# Fitting a nanobody to a Kribbella protein

The binder covers two helical stretches of its target and the proline-rich loop that follows them, a surface that mixes hydrophobic and charged side chains. The target is a Tetracyclin repressor-like C-terminal domain-containing protein from Kribbella, and the binder is a 117-residue nanobody (VHH). All structures and effects on binding described here come from computation, not experiment.

Target sequence: MTPDHPTDQNAVRNLDSPRQLADWAQTLVAHHKRQLASPAPSPRPAGIDDSSSASLHRTWDDLSAGFVSLQHKNLLVDGADPAVLATAFMAALQGGYLLSAIARHTGPLEIAVEMALRQVARSLTDEPPRPHDRSHR

Starting binder sequence: EVQLVESGGGLVQPGGSLRLSCAASGGTSIMETMGWFRQAPGKEREFVAAITTSFGDTAYADSVKGRFTISADNSKNTAYLQMNSLKPEDTAVYYCAKGVFYEVDDWGQGTLVTVSS

Folding the sequences together gives this model.
Amino acid sequence: MTPDHPTDQNAVRNLDSPRQLADWAQTLVAHHKRQLASPAPSPRPAGIDDSSSASLHRTWDDLSAGFVSLQHKNLLVDGADPAVLATAFMAALQGGYLLSAIARHTGPLEIAVEMALRQVARSLTDEPPRPHDRSHR
Amino acid sequence: EVQLVESGGGLVQPGGSLRLSCAASGGTSIMETMGWFRQAPGKEREFVAAITTSFGDTAYADSVKGRFTISADNSKNTAYLQMNSLKPEDTAVYYCAKGVFYEVDDWGQGTLVTVSS
């Protein structure tokens, strides 16, 4: 699950914006696509290489911290719960990896990630794209 | 790099309709959003409509709700803005925009829409 960002730091632990979460998720899809293109055998559906439950817990904790970071920045609506969002996101990732390994392509992971990000979007205080000064400074 | 090619602008009488198109080239992103902004002379660029292309979630400025409809054809990487019941105050240069969540990454060149008798 954490193929490119192992132990000490995770890009999602201190999120400044929801864009960073989407970017991080896209790196997971890209990495998994490379894994599935490898000729090396996969003896079981390893959409998660569950080589350790510690790695899964670390990613889950990092997501929780990331959503807390968004909350502290007033980017989540008052009813949003960072732990619930992190758990749902983590569950989507695990299911997406499993189904992608079975299917031998990243389609299921892409669907799962997009669905999870859509749910995050519904919990954000931001509105759809608007012209900011930075777009035309 | 992404390039956005807009078309469909022109002159139309009040009450008329126009359909704008915006074809995107380049790669796609998770939670990709396409939309339109417009800029009337002497005014700041303002949001018109947006669609999250994967799920079809839409948003509209209050001034266009019920009159404009945004849609996407993902097989062509193209978004469309159907503008009905046009009013003189809809006169502006319309800019296609593409981004992720609510951050615009790329702008089109603009297409002029003029609503006049």

Numbering is sequential along each chain and follows no antibody scheme. Every substitution is in the binder, and each design is built from and compared with the best so far, called the incumbent.

## The CDR loops across the helices and loop

Are M31I, T33W, F101Y and Y102R together predicted to strengthen or weaken binding?

They are predicted to strengthen it, and this design becomes the incumbent. In CDR3, Tyr101 keeps phenylalanine's packing against target Pro18, Ala22, Ala121 and Leu124 and adds a hydrogen bond to the Leu117 backbone. Binder Arg102 gives up contact with target Pro128 and Pro129 but gains a salt bridge to Glu127 and a backbone hydrogen bond with Arg130. In CDR1, Ile31 still meets target Leu117 and Arg118, and Trp33 still meets Pro129. The new polar bonds plausibly help, though no substitution is isolated.

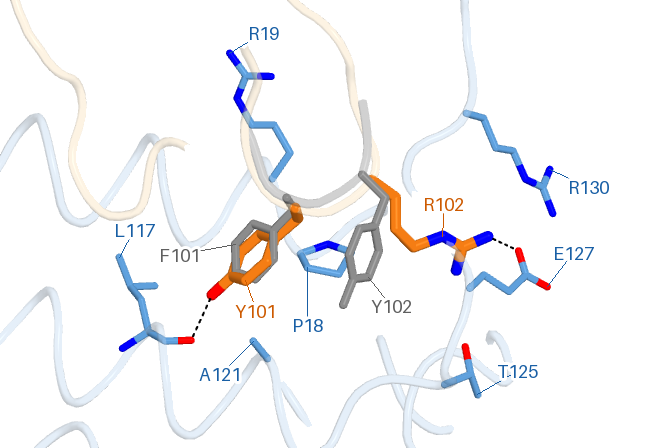
F101Y and Y102R near target Leu117, Glu127 and Arg130, with old side chains gray, new ones orange and target residues blue. These views use one predicted model apiece and draw its polar contacts as dashes; the text goes by what most predictions agree on, which may be fewer bonds.

What would you expect from S29T, S54G, F55W and Y101F?

Expect weaker binding, so the incumbent stays. Binder Gly54 loses serine's hydrogen bond to target Glu114, and Phe101 loses the bond to the target's Leu117 backbone. Binder Trp55 no longer reaches target Met115, while position 29 still only grazes target Gln26. Removing the bonding hydroxyls may account for the loss.

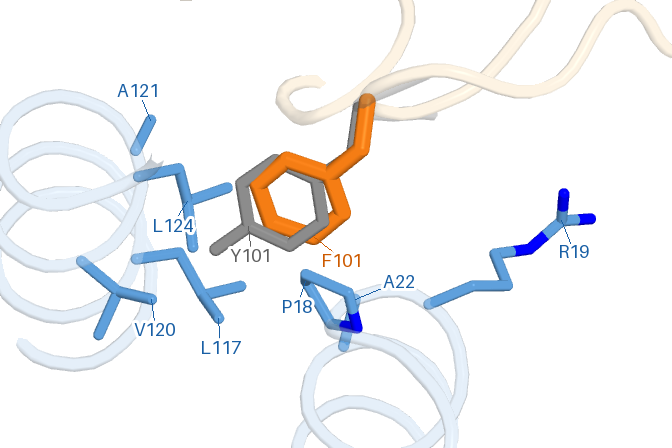
Y101F among target Pro18, Ala22, Leu117 and Leu124.

Could you say whether S29T with V100I is a favourable change?

It is predicted to be unfavourable and is dropped. In CDR3, Ile100 rests against target Arg19 as valine does, while binder Thr29 loses a faint contact with target Gln26. Binder Ile31 also slips off target Arg118, which suggests a small shift in fit.

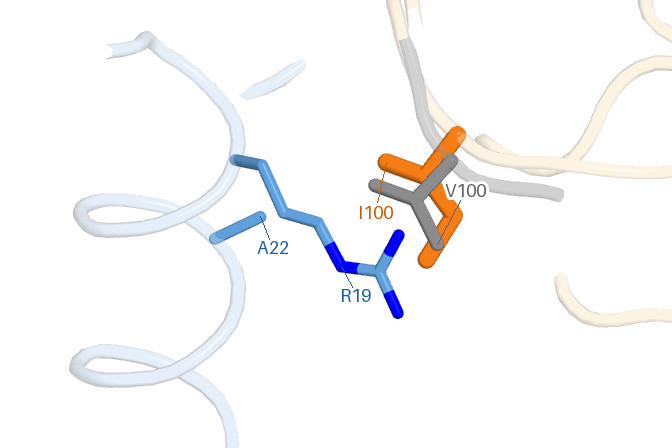
V100I beside target Arg19 and Ala22.

What verdict would you give F55L, Y101L, E103L and D105S?

Strongly unfavourable: predicted binding falls sharply, and the incumbent stays. No reliable bound arrangement emerges, so only the old contacts offer clues. Binder Glu103 and Asp105 both form salt bridges with target Arg19, which leucine and serine cannot do. The design also removes aromatic rings that lie against the helices, so several losses may add up.

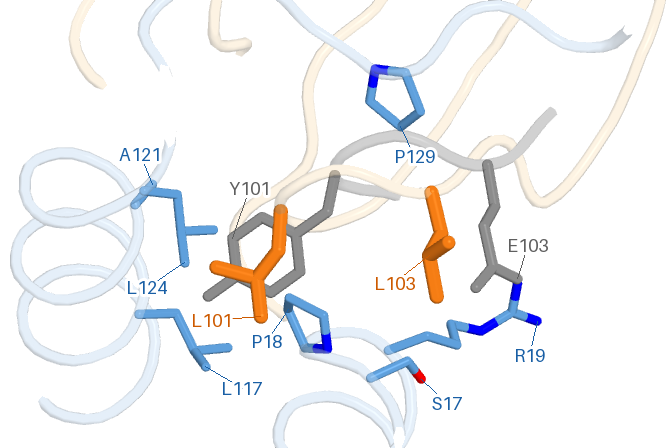
Y101L and E103L near target Pro18, Arg19 and Leu124.

Are S29H, S54G, Y101L and R102L predicted to strengthen or weaken binding?

They are predicted to weaken it, and none is kept. Binder His29 gains packing against target Ala22 and Gln26 and a hydrogen bond to Asp23, while Gly54 uses its backbone to bond to target Glu114. However, binder Leu101 loses target Leu117, Ala121 and Leu124, and binder Leu102 loses both the salt bridge to target Glu127 and the bond with Arg130. The CDR3 losses probably outweigh the gains.

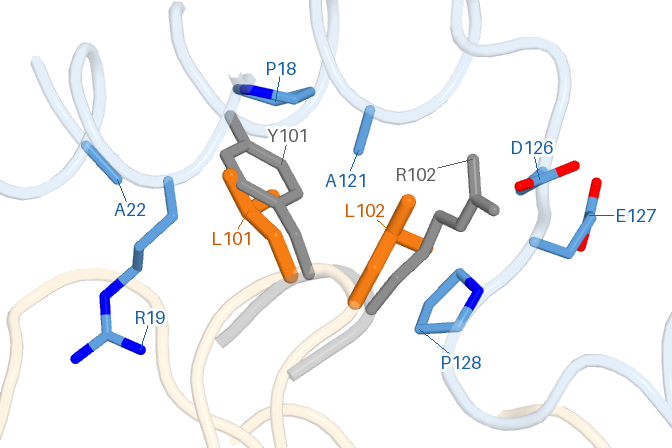
Y101L and R102L near target Pro18, Ala22 and Glu127.

## The helical surface around target Glu114

What would you expect if I30L and M34T were applied?

Expect stronger binding, making this the new incumbent. In CDR1, Leu30 keeps contact with target Gln26, Val113 and Glu114, leaves Val29 and Leu117, and gains a hydrogen bond from its own backbone to Gln26. Binder position 34 has no lasting target contact before or after. Either substitution might help by reseating the loop.

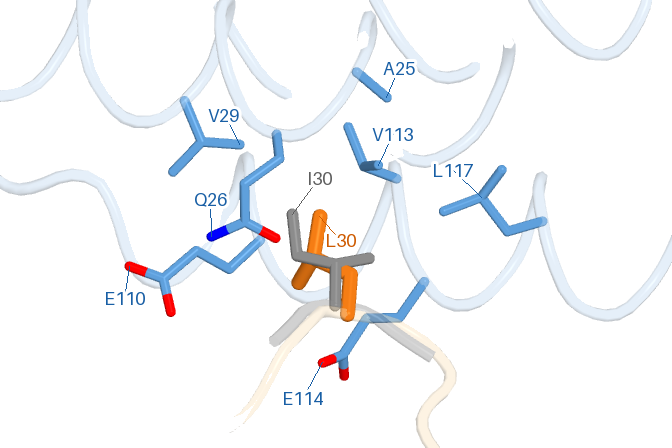
I30L among target Gln26, Val29, Val113 and Glu114.

Is S54T a favourable change for binding?

It is predicted to be neutral, so serine stays. In CDR2, Thr54 preserves the hydrogen bond to target Glu114 and adds some packing against it. Either hydroxyl side chain seems to serve, with no evident benefit from the extra methyl group.

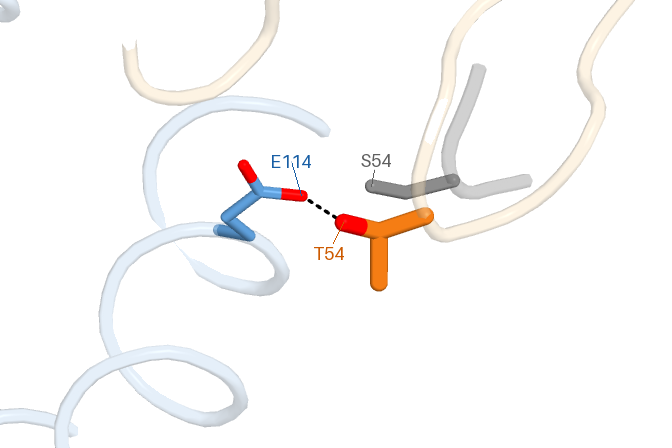
S54T beside target Glu114.

## Around target Arg19 and Arg118

What is your verdict on S29V, F55L, Y101E and D105Y?

Unfavourable, with a large fall in predicted binding, and the design is discarded. It cannot be placed on the target with confidence. Binder Glu101 would put a charge into the largely hydrophobic site that tyrosine fills, and Tyr105 would forfeit a salt bridge to target Arg19. Both are plausible costs, as is losing the binder's Phe55 ring.

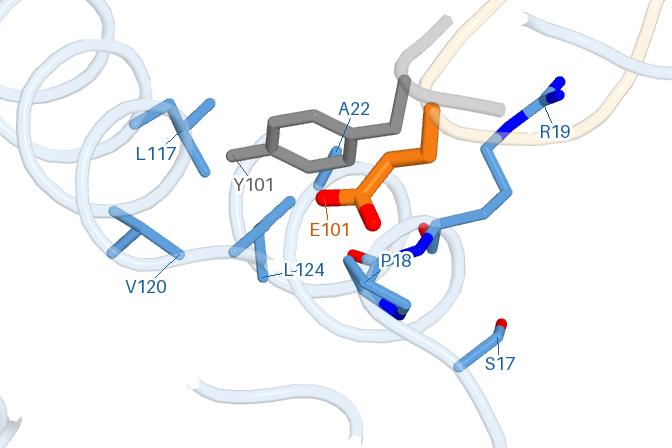
Y101E laid onto the incumbent's pose, near target Pro18, Ala22, Leu117 and Leu124.

Is the I31R and V100Q design predicted to bind more strongly or more weakly?

Much more weakly, by prediction, so the incumbent holds. The complex is too uncertain to read. In the incumbent, Ile31 lies against target Leu117 and Arg118, and Val100 against target Arg19. An arginine at binder position 31 could repel target Arg118, while glutamine may pack less well than the compact valine.

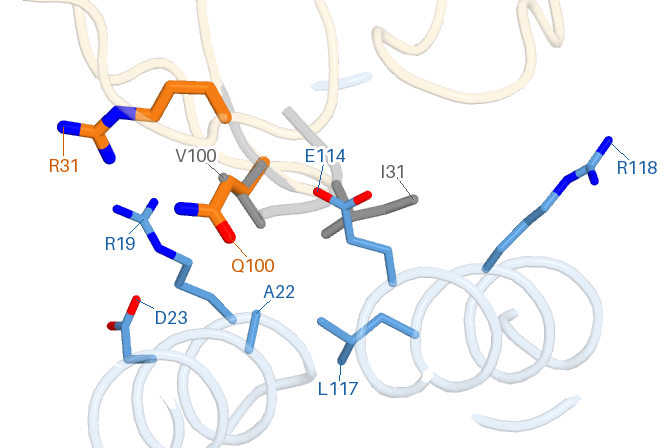
I31R and V100Q laid onto the incumbent's pose, near target Arg19, Leu117 and Arg118.

What would you expect from E103Y alone?

Expect much weaker binding, so glutamate stays. Binder Glu103 both packs against target Arg19 and pairs with its charge, and tyrosine could supply only the packing. Although the variant yields no dependable complex, this single substitution suggests that the negative charge matters.

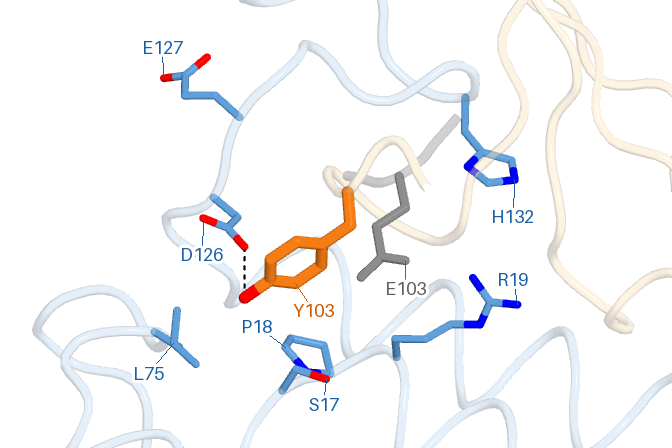
E103Y near target Ser17, Pro18 and Arg19.

Could you say whether D57R favours binding?

It is predicted to be strongly unfavourable and is rejected. Asp57 in CDR2 forms a salt bridge with target Arg118. No trustworthy contacts are available for the variant, but reversing the charge probably replaces attraction with repulsion.

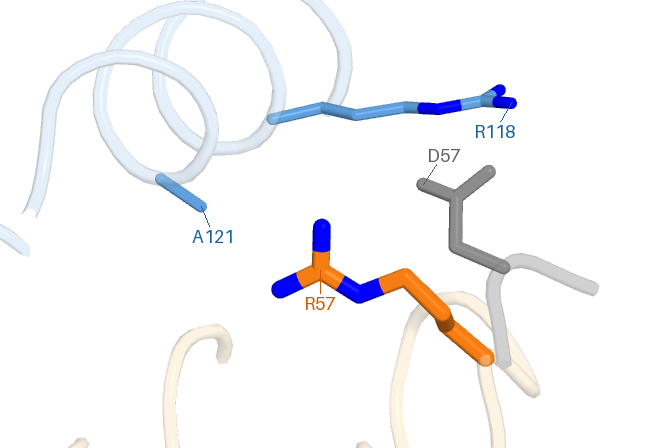
D57R beside target Arg118 and Ala121.

## CDR2 and the neighbouring loops

What verdict would you give T52I?

Favourable: predicted binding goes up, and this design becomes the incumbent. Neither threonine nor isoleucine at this CDR2 position stays in touch with the target. Elsewhere, binder Tyr101 gains packing against target Leu117, and binder Leu30 loses target Val113. The contacts do not clearly explain the gain, which may be indirect.

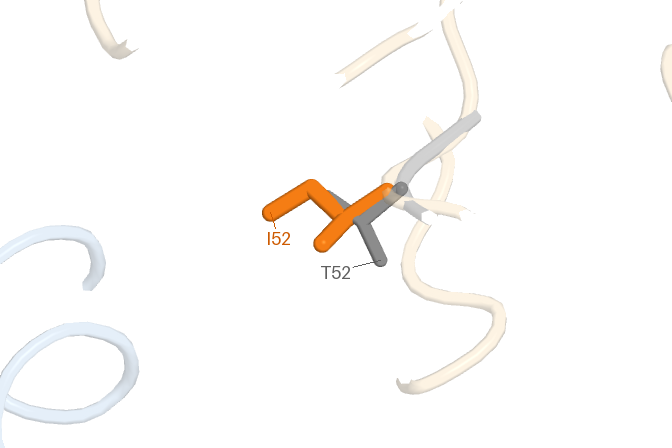
T52I, with no target residue close enough to be drawn.

Are L30I, Y101H, R102N and V104F predicted to strengthen or weaken binding?

They are predicted to weaken it greatly and are set aside. The design finds no convincing position on the target. In the incumbent, Arg102 now hydrogen-bonds to target Thr125, lies against Glu127 and keeps its backbone bond with Arg130. Asparagine may be too short to do the same, and histidine may fill the binder's Tyr101 site poorly. Binder Val104 only brushes the target, and the effects there and at position 30 cannot be separated from the rest.

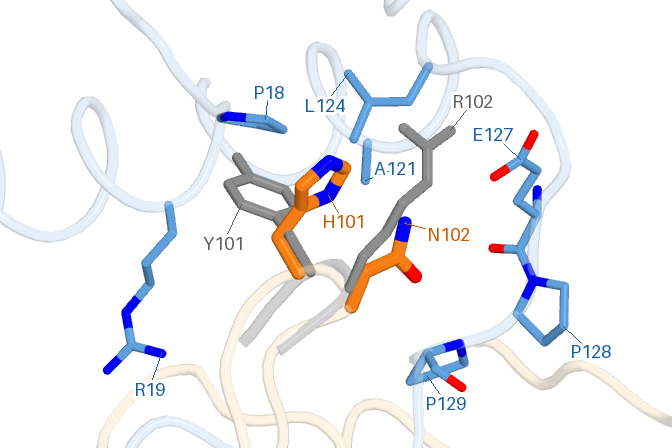
Y101H and R102N laid onto the incumbent's pose, near target Pro18, Leu124 and Glu127.

What would you expect from L30N with V100W?

Expect far weaker binding, leaving the incumbent in place. With no credible model of the complex, the reasons are tentative. Binder Leu30 nestles against target Gln26, Glu114 and Leu117, where asparagine would offer less hydrophobic surface. Tryptophan may be too bulky for valine's place beside target Arg19.

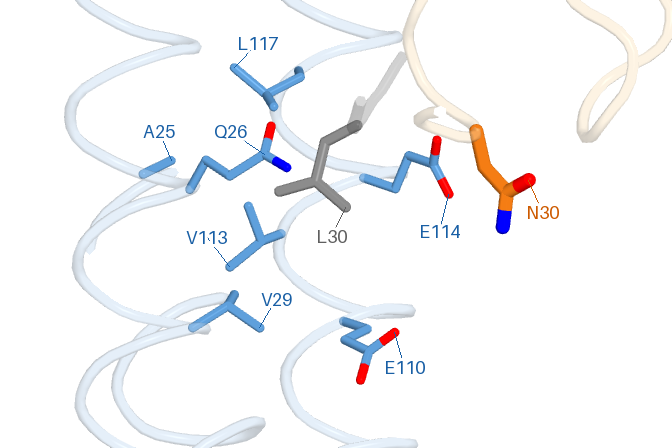
L30N laid onto the incumbent's pose, among target Gln26, Glu114 and Leu117.

Is L30W with Y101I a favourable change?

No, it is predicted to be very unfavourable and is not kept. How this variant would sit is unresolved. Binder Trp30 may crowd the space between target Gln26 and Leu117, while Ile101 lacks both the ring and the hydroxyl that tyrosine presents to the helices.

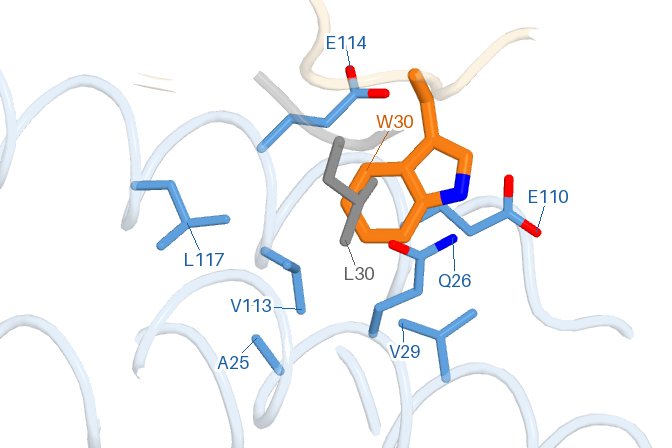
L30W among target Gln26, Val29, Val113 and Leu117.

## The binder's aromatic contacts

How would you judge F55L with R102H?

Strongly unfavourable: computed binding drops steeply, and the incumbent stays. Binder Leu55 keeps target Arg118 but loses Glu114 and Met115. Binder His102 bonds to the backbone of target Thr125 and Glu127 but loses the bond with Arg130. Framework Phe47 also leaves target Pro128 and Pro129, so the hold on both helix and loop appears to loosen.

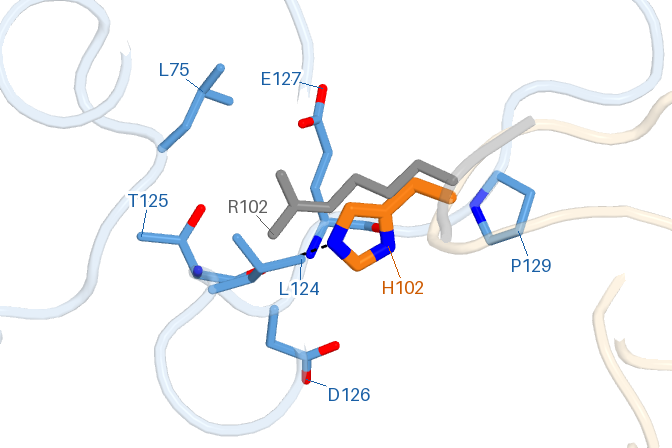
R102H near target Thr125, Glu127 and Pro129.

Are W33T and Y101F predicted to strengthen or weaken binding?

They are predicted to weaken it, so neither reversion is kept. Binder Thr33 loses tryptophan's contact with target Pro129. Binder Phe101 retains most of the ring packing but cannot bond to the target's Leu117 backbone. Binder Arg102 also loses hydrogen bonds with target Thr125 and Arg130. Either substitution could be responsible.

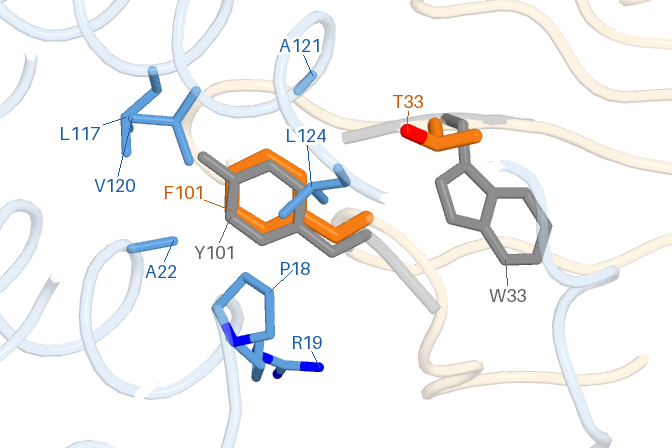
Y101F and W33T, with target Pro18, Ala22, Leu117 and Leu124.

What would you expect from F55W alone?

Expect weaker binding, so phenylalanine stays. Binder Trp55 keeps the packing against target Glu114, Met115 and Arg118 and even adds a hydrogen bond to Glu114. The contacts do not explain the loss, although the larger ring might fit less comfortably.

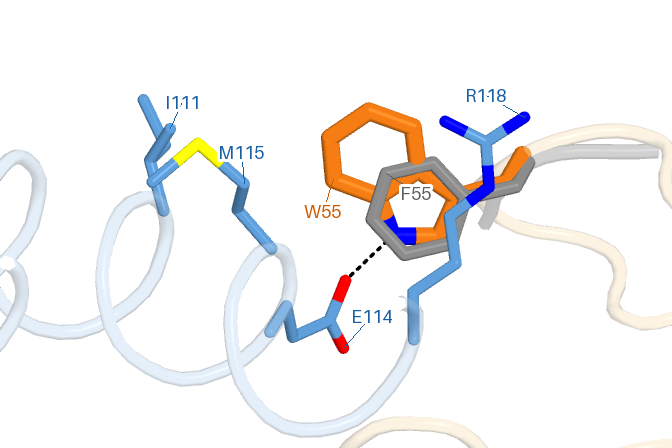
F55W beside target Glu114, Met115 and Arg118.

## The whole interface

The best design overall carries I30L, M31I, T33W, M34T, T52I, F101Y and Y102R. It is predicted to bind far better than the starting nanobody, and its interface is modelled with confidence.

Final binder sequence: EVQLVESGGGLVQPGGSLRLSCAASGGTSLIEWTGWFRQAPGKEREFVAAIITSFGDTAYADSVKGRFTISADNSKNTAYLQMNSLKPEDTAVYYCAKGVYREVDDWGQGTLVTVSS

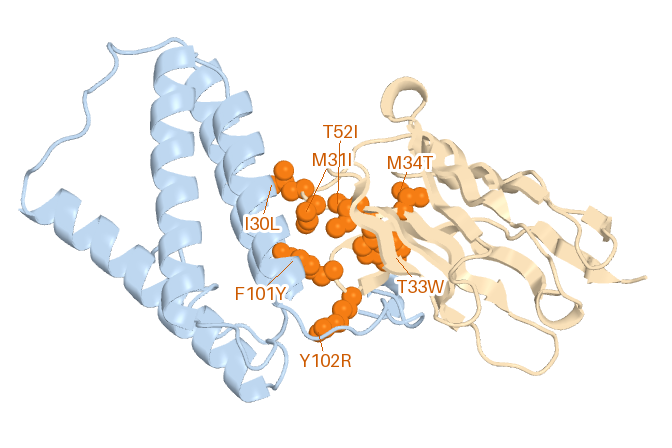
The final complex, with the target pale blue, the binder pale orange and the side chains that differ from the start as orange spheres.

The predictions favour acidic side chains facing the target's arginines. Binder Asp57 pairs with target Arg118, Glu103 with target Arg19, and Asp105 with target Arg19 and Arg134. Single substitutions support Asp57 and Glu103, whereas the case for Asp105 rests on contacts and combined changes.

Against the helices, they favour tyrosine at binder position 101, where it both packs and bonds to the target backbone. Every design that replaces it fares worse, though always with other substitutions present. They also favour phenylalanine at binder position 55, a small hydroxyl side chain at 54, and moderately sized aliphatic residues at 30, 31 and 100. Isoleucine is preferred to threonine at 52 despite making no steady contact.

Along the target loop, the favoured binder has Arg102 reaching target Thr125 and Glu127, with Trp33 and the framework's Phe37, Phe47 and Trp107 against the target's prolines. The predictions argue most directly against reversing the charge at binder position 57, trading the acid at 103 for tyrosine, or enlarging the ring at 55. Less directly, they warn against polar or very bulky replacements at 30, 31 and 100, and against giving up Tyr101 or Arg102.